Fitting a helical minibinder to a protein-tyrosine-phosphatase

The site on this protein-tyrosine-phosphatase mixes aromatic and aliphatic side chains with charged groups and exposed loop backbone. A binder must cover the oily surface without leaving polar groups cut off from both water and a partner. Here a 71-residue minibinder meets the site mainly through its second helix. All structures and binding outcomes are computational estimates, with no measurement behind them.

Target sequence: MFDSILVVCVGNICRSPTGERLLKQVLPAKKVASAGVGALVGKPADAMATDVANKHDLSLEGHVAQQLTSALCRQYDLILVMEKEHIEAVCRIAPEVRGKTMLFGRWLEQQEIADPYRKSREAFEFVYSQLEQSAQKWVQVLSR

Starting binder: DEIREDFTYEEVLEFLFRRALRYFARRHGLSAHEVDSLAKGVMLELMAEYPERPLTPLQALRIAERAARAR

Predicted complex (target, then binder):
């Protein structure tokens, strides 16, 4: 039974806010949040990430970046990260959560979702596509 | 007739799997939080791998022991 999901990247402004909102959209009964292992605490979602999401009818409005802590990790049944390195970063903060920490792209052939920060709109669109496809796979796995 | 809503087979199997995992994990020195995290991760993998096929009690025990040994 997986009632709560925490989506994690580094800054909590480009990838994890989008992943969070995509999962909220397709799994509306679940508690979904996001955080960063080195968050830009207090900042909204990245402007390009927001613009790309809006074109796909996904709002990132109201996002406020927050720092990952062990206490936060313990509040969620599942922790989804963008890159394999992020698994280690999460475990340095909360070693006890390794067993429930895995890639957001786990069911998309364990694809890592690269940081689009300060890159082209095309990079942000690609990341959006990976997050969207991954979110759909998560629906299939978690809809039991 | 209205109070006969029982647990599904999957819910019973998850409950038994969690108990077996806790047993083996404690024998390998894992904390309660580590055990909980392992149970969630392994259960998720089982849901993905066996969406329509029930696990036998023996399969559940072997999976729980392997997960506990992998830390």
């Amino acid at each position: 039974m997986f009632d709560s999901i925490l989506v994690v990247c580094v800054g909590n402004i480009c990838r994890s806010p989008t992943g969070e909102r995509l999962l909220k959209q397709v799994l509306p009964a679940k508690k979904v949040a996001s955080a960063g292992v080195g968050a830009l605490v207090g900042k909204p979602a990245d402007a390009m990430a927001t613009d790309v999401a809006n074109k796909h009818d996904l709002s990132l409005e109201g996002h406020v970046a927050q720092q990952l802590t062990s206490a936060l990790c313990r509040q969620y049944d599942l922790i989804l990260v963008m890159e394999k390195e992020h698994i280690e970063a999460v475990c340095r903060i909360a070693p006890e959560v390794r067993g429930k920490t895995m890639l957001f792209g786990r069911w998309l052939e364990q694809q890592e979702i690269a940081d689009p920060y300060r890159k082209s709109r095309e990079a942000f669109e690609f990341v959006y596509s990976q997050l969207e496809q991954s979110a759909q796979k998560w629906v299939q796995v978690l809809s039991r | 007739d209205e109070i006969r809503e029982d647990f599904t087979y999957e819910e019973v199997l998850e409950f038994l799997f969690r108990r077996a995992l806790r047993y083996f994990a404690r024998r390998h020195g894992l904390s309660a939080h580590e055990v909980d995290s392992l149970a969630k991760g392994v259960m998720l993998e089982l849901m993905a791998e066996y969406p329509e096929r029930p696990l036998t009690p023996l399969q559940a025990l072997r999976i729980a022991e392997r997960a506990a040994r992998a830390r």

Each trial is compared with the baseline, the best design so far.

Trial 1 makes the replacements K40F and L44G. The binder's Lys40 forms a salt bridge with target Asp77, while its Leu44 rests in the target's hydrophobic patch of Phe2, Leu78, Met102, Trp107 and Trp138. The pair is computed to be strongly unfavorable. No reliable complex emerges, plausibly because a charge pair and a buried side chain vanish together.

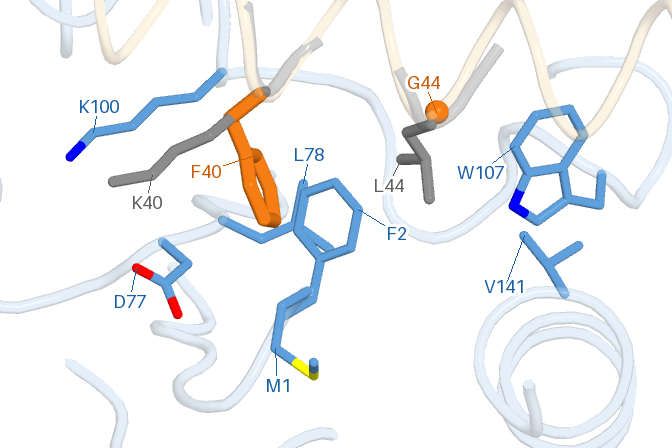
K40F and L44G on the baseline pose, with old side chains gray, new ones orange and target residues, including Asp77 and Leu78, blue. The close-ups each come from a single predicted structure, whose polar contacts are dashed; the text goes by what most predictions agree on, which may be fewer bonds.

Trial 2 combines E14Q and E45D. Binder Glu14 grazes target Met1, and binder Glu45 pairs with target Arg106. The computed effect is neutral, so the baseline stays. Gln14 lies closer against Met1, and Asp45 keeps the salt bridge, suggesting that either acid can reach.

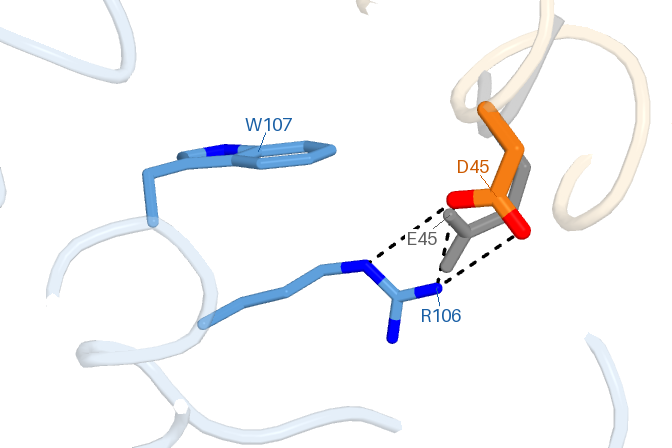
E45D beside target Arg106 and Trp107.

Trial 3 introduces E14M, S37T and K40H. Besides the partners of target Met1 and Asp77, this alters binder Ser37, which hydrogen-bonds to the backbone of target Glu96 and lies against that loop's Val97, Gly99 and Lys100. The set is computed to be highly unfavorable, with no dependable pose. Histidine, shorter and mostly uncharged, probably substitutes poorly for lysine.

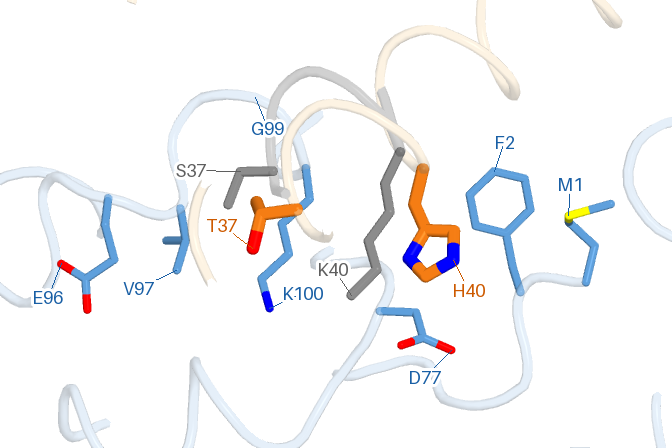
K40H and S37T near target Asp77, Glu96 and Lys100.

Trial 4 pairs S37Y, at that loop, with G41S, where glycine skims target Gly99 and Met102. Predicted binding is about unchanged, and neither is kept. Tyr37 meets Gly99 and Met102, Ser41 brushes Met102 and Arg106, and the binder shifts, losing packing against target Arg74, Asp77 and Glu96. The ring seems to be accommodated by moving the helix.

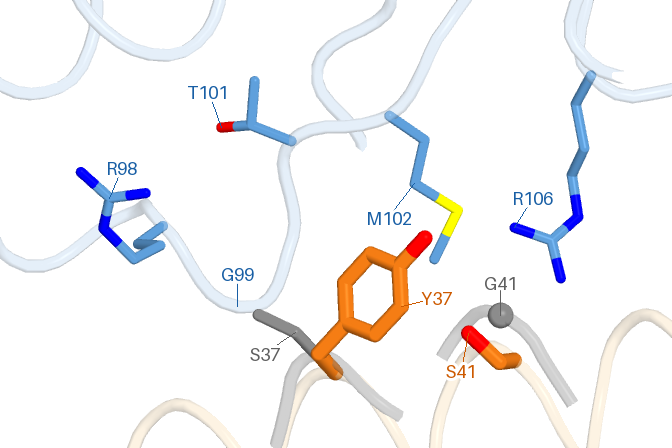
S37Y and G41S near target Gly99 and Met102, with the old binder laid onto the new pose.

Trial 5 makes L38I, L44P and P51I. Binder Leu44 occupies the hydrophobic patch, while Leu38 and Pro51 lightly touch target Gly99 and Arg144, respectively. Computation rates this very unfavorable and cannot place the binder with confidence. Proline lacks a backbone amide hydrogen and likely disrupts the binding helix.

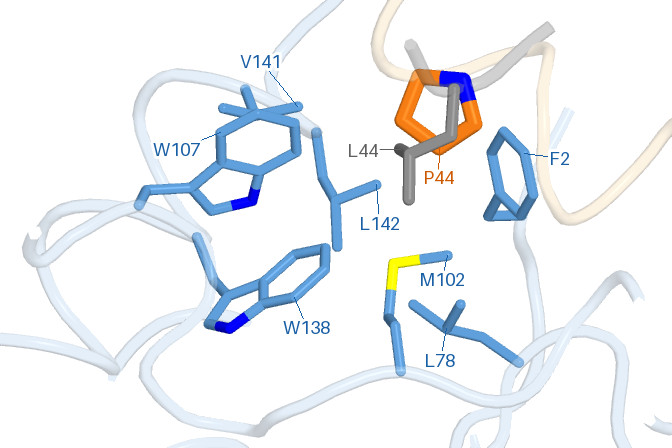
L44P on the baseline pose, among target Phe2, Leu78 and Trp138.

Trial 6 uses E14G and K40I, replacing the side chains that graze target Met1 and pair with target Asp77. The result is computed to be unfavorable, and the pose is uncertain. Isoleucine cannot form the salt bridge, and glycine may loosen the first helix.

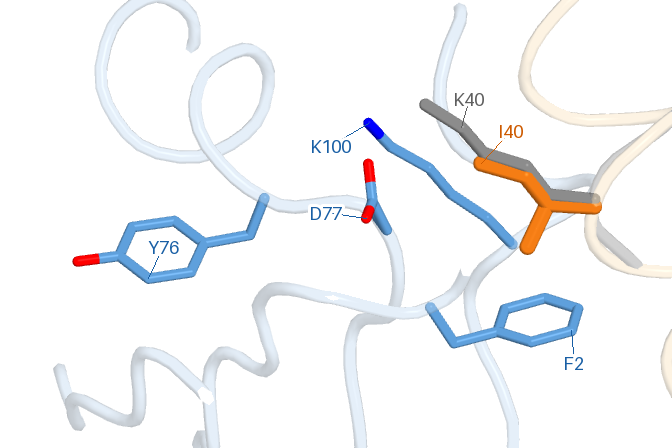
K40I beside target Phe2, Asp77 and Lys100.

Trial 7 brings H33W and L44I. Binder His33 lies against target Arg74 and Glu96, and binder Leu44 sits in the patch. This pair is computed to be favorable and enters the baseline. Both new residues keep the old partners, and binder Met43 gains contact with target Phe2. A broader ring or a better aliphatic fit could be responsible.

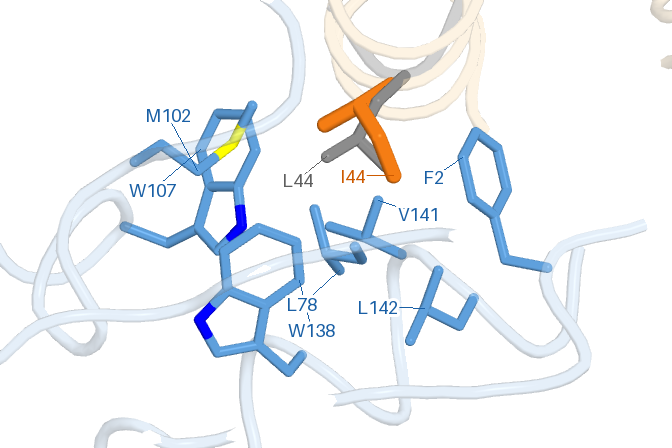
L44I among target Phe2, Leu78, Met102, Trp107 and Trp138.

Trial 8 applies S37E and I44V to the binder's contacts with the Glu96 loop and the patch. The computed outcome is strongly unfavorable, without a credible bound structure. Glutamate may be repelled by target Glu96, while the smaller valine may underfill the patch.

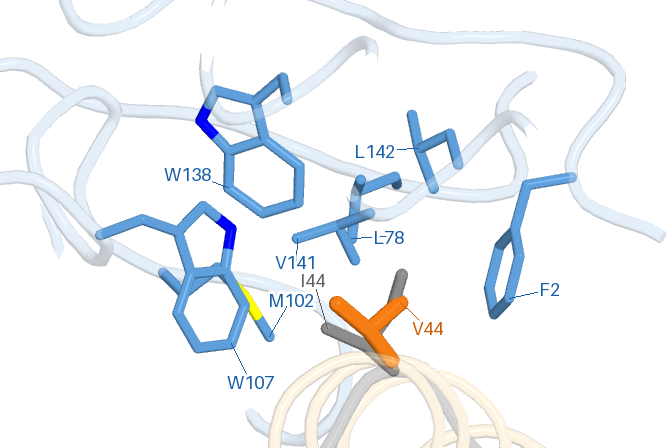
I44V facing target Leu78, Met102 and Trp138.

Trial 9 combines S37A, Y50W and P51A. Binder Ser37 bonds to the backbones of target Glu96 and Lys100, binder Tyr50 has no lasting partner, and binder Pro51 now rests on target Arg144. Computed to be favorable, all three are carried forward. Ala37 gives up the Glu96 bond but keeps its packing and the Lys100 bond, Trp50 remains unengaged, and Ala51 grazes target Gln140 and Arg144. The serine hydroxyl appears dispensable, though these contacts do not explain the gain.

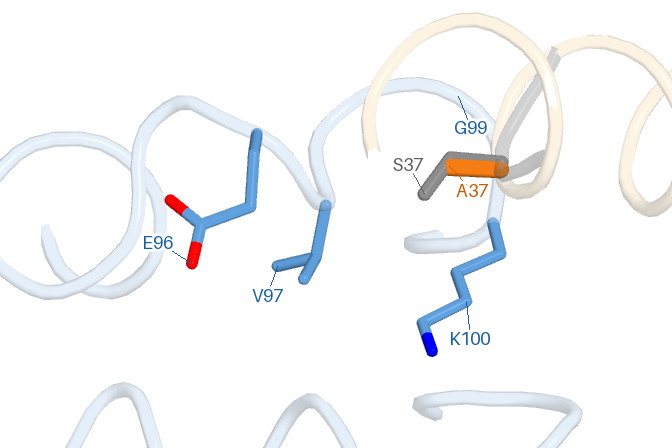
S37A against target Glu96, Val97, Gly99 and Lys100.

Trial 10 makes A37I and R71D. Binder Ala37 sits against the target loop, whose Gly99 also touches binder Arg71. The prediction is very unfavorable, and no clear pose results. A branched side chain may crowd the loop, although the charge reversal could also matter.

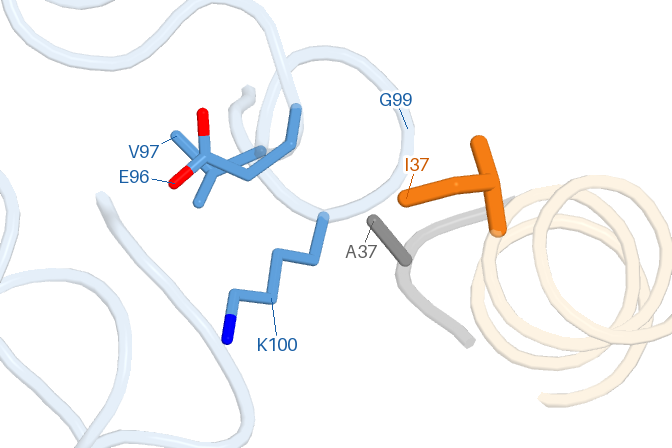
A37I beside target Val97, Gly99 and Lys100.

Trial 11 joins H28P, in a binder loop without steady target contact, to A48G, where alanine rests on target Trp107 and Val141. The pair is computed to be strongly favorable and joins the baseline. Pro28 stays off the target and Gly48 only skims it, but binder Phe17, Ile44 and Ala51 gain contacts with target Met1, Arg106 and Val141, respectively. The binder's Glu45 salt bridge and Ala37 backbone bond disappear. Glycine may let the helix settle differently, or proline may stiffen the loop.

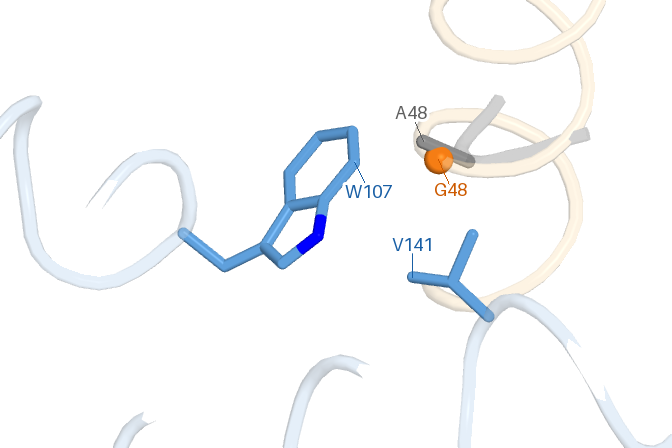
A48G next to target Trp107 and Val141.

Trial 12 introduces K40W, W50R and A51Y, where the old residues pair with target Asp77, brush Arg144 and touch Val141, respectively. This is computed to be highly unfavorable, leaving the binder's placement unresolved. Lost charge pairing and added bulk are both plausible causes.

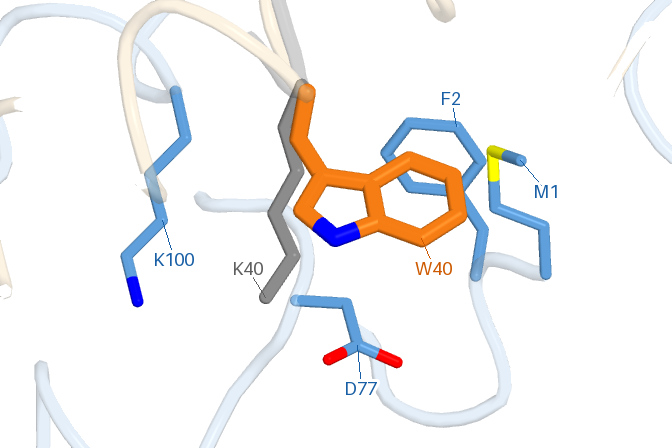
K40W on the baseline pose, near target Phe2 and Asp77.

Trial 13 makes E34F, G41N and I44Y. The outgoing residues lie on target Glu96, graze Gly99 and fill the patch, respectively. Computation finds the set strongly unfavorable and yields no trustworthy complex. Tyrosine may be too large and polar for the patch, and asparagine may crowd the loop.

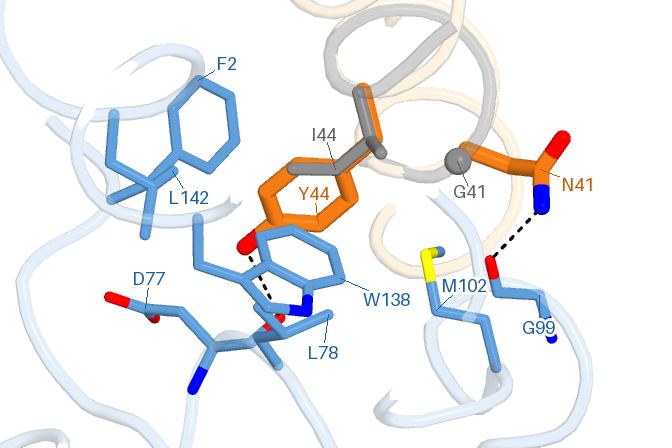
I44Y and G41N near target Leu78, Gly99 and Met102.

Trial 14 combines A37H, K40L and G48M, at positions facing the target's Gly99 loop, Asp77 and Trp107. The computed change is very unfavorable, with no settled pose. Leucine cannot pair with the acid, and the other two replacements may hold the helix away.

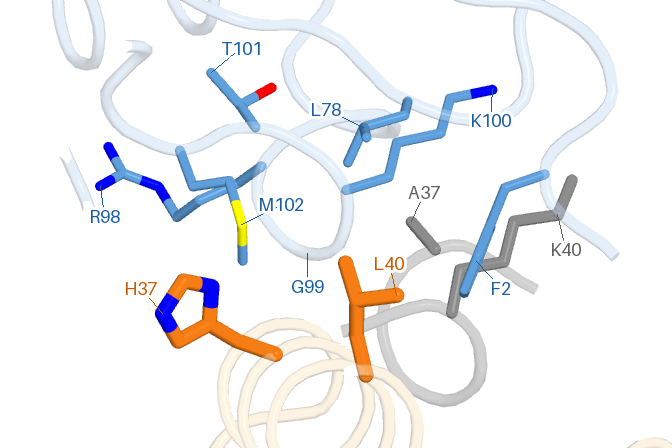
K40L and A37H near target Phe2, Gly99 and Lys100.

Trial 15 tests M47W and W50Y. Binder Met47 touches target Phe2, Val141 and Leu142, while binder Trp50 brushes target Arg144. The pair is computed to be unfavorable. Trp47 trades Val141 for target Met1, and Tyr50 leans on Arg144. Flexible methionine perhaps follows this surface better than a rigid ring.

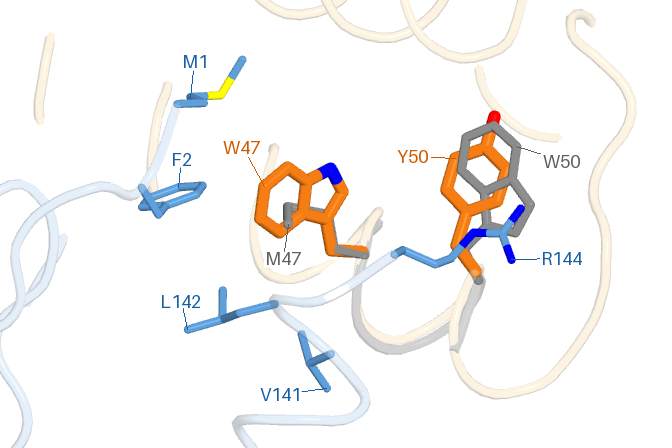
M47W and W50Y with target Met1, Phe2, Val141, Leu142 and Arg144.

Trial 16 makes A37E and K40R, replacing the alanine on the target loop and the lysine paired with target Asp77. The outcome is computed to be strongly unfavorable. Arg40 keeps the salt bridge and bonds to the backbone of target Met1, but binder Glu37, Glu34 and Ile44 lose target Lys100, Glu96 and Trp138, respectively. Charge pairing alone apparently cannot offset poorer seating.

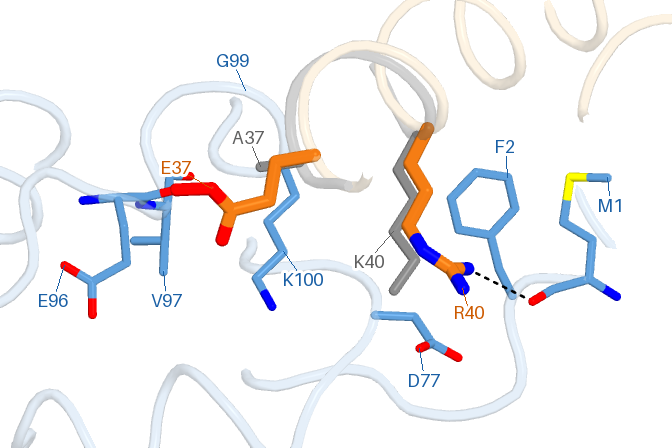
A37E and K40R among target Met1, Asp77, Glu96 and Lys100.

Trial 17 pairs F17I with L38A. Binder Phe17 rests on target Met1, and binder Leu38 grazes target Gly99. The computed effect is neutral, and the baseline stands. Both contacts persist, suggesting that these peripheral positions tolerate smaller side chains.

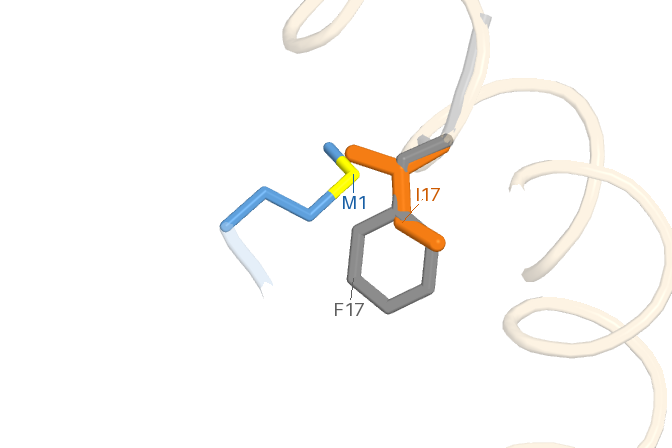
F17I beside target Met1.

The best design is that of trial 11, carrying H28P, H33W, S37A, L44I, A48G, Y50W and P51A. Its interface is modelled with confidence, and its predicted binding is far more favorable than that of the start.

Final binder: DEIREDFTYEEVLEFLFRRALRYFARRPGLSAWEVDALAKGVMIELMGEWAERPLTPLQALRIAERAARAR

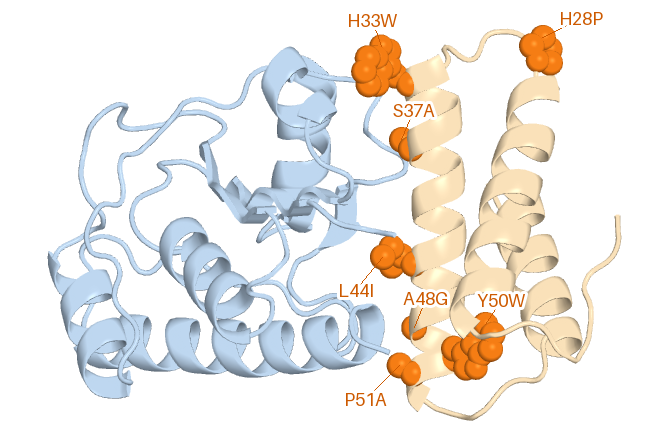
The final complex, with the target pale blue, the binder pale orange and side chains that differ from the start as orange spheres.

The predictions favor a closely seated helix with an aliphatic anchor at binder position 44, isoleucine in the best design, on the target's hydrophobic patch. Methionines at 43 and 47 extend that cover over target Phe2. They favor lysine at 40, whose hydrocarbon stem lies on Phe2 while its charge meets target Asp77; every variant lacking it fares worse, even one with arginine. Small residues suit binder positions 37 and 48, and tryptophan at 33 covers target Arg74 and Glu96.

The predictions argue against glycine, proline, valine or tyrosine at 44, tryptophan at 47, and branched, acidic or bulky residues at 37, although tyrosine there is tolerated with a shifted pose. Because every trial changes several residues together, these preferences remain inferences from combinations.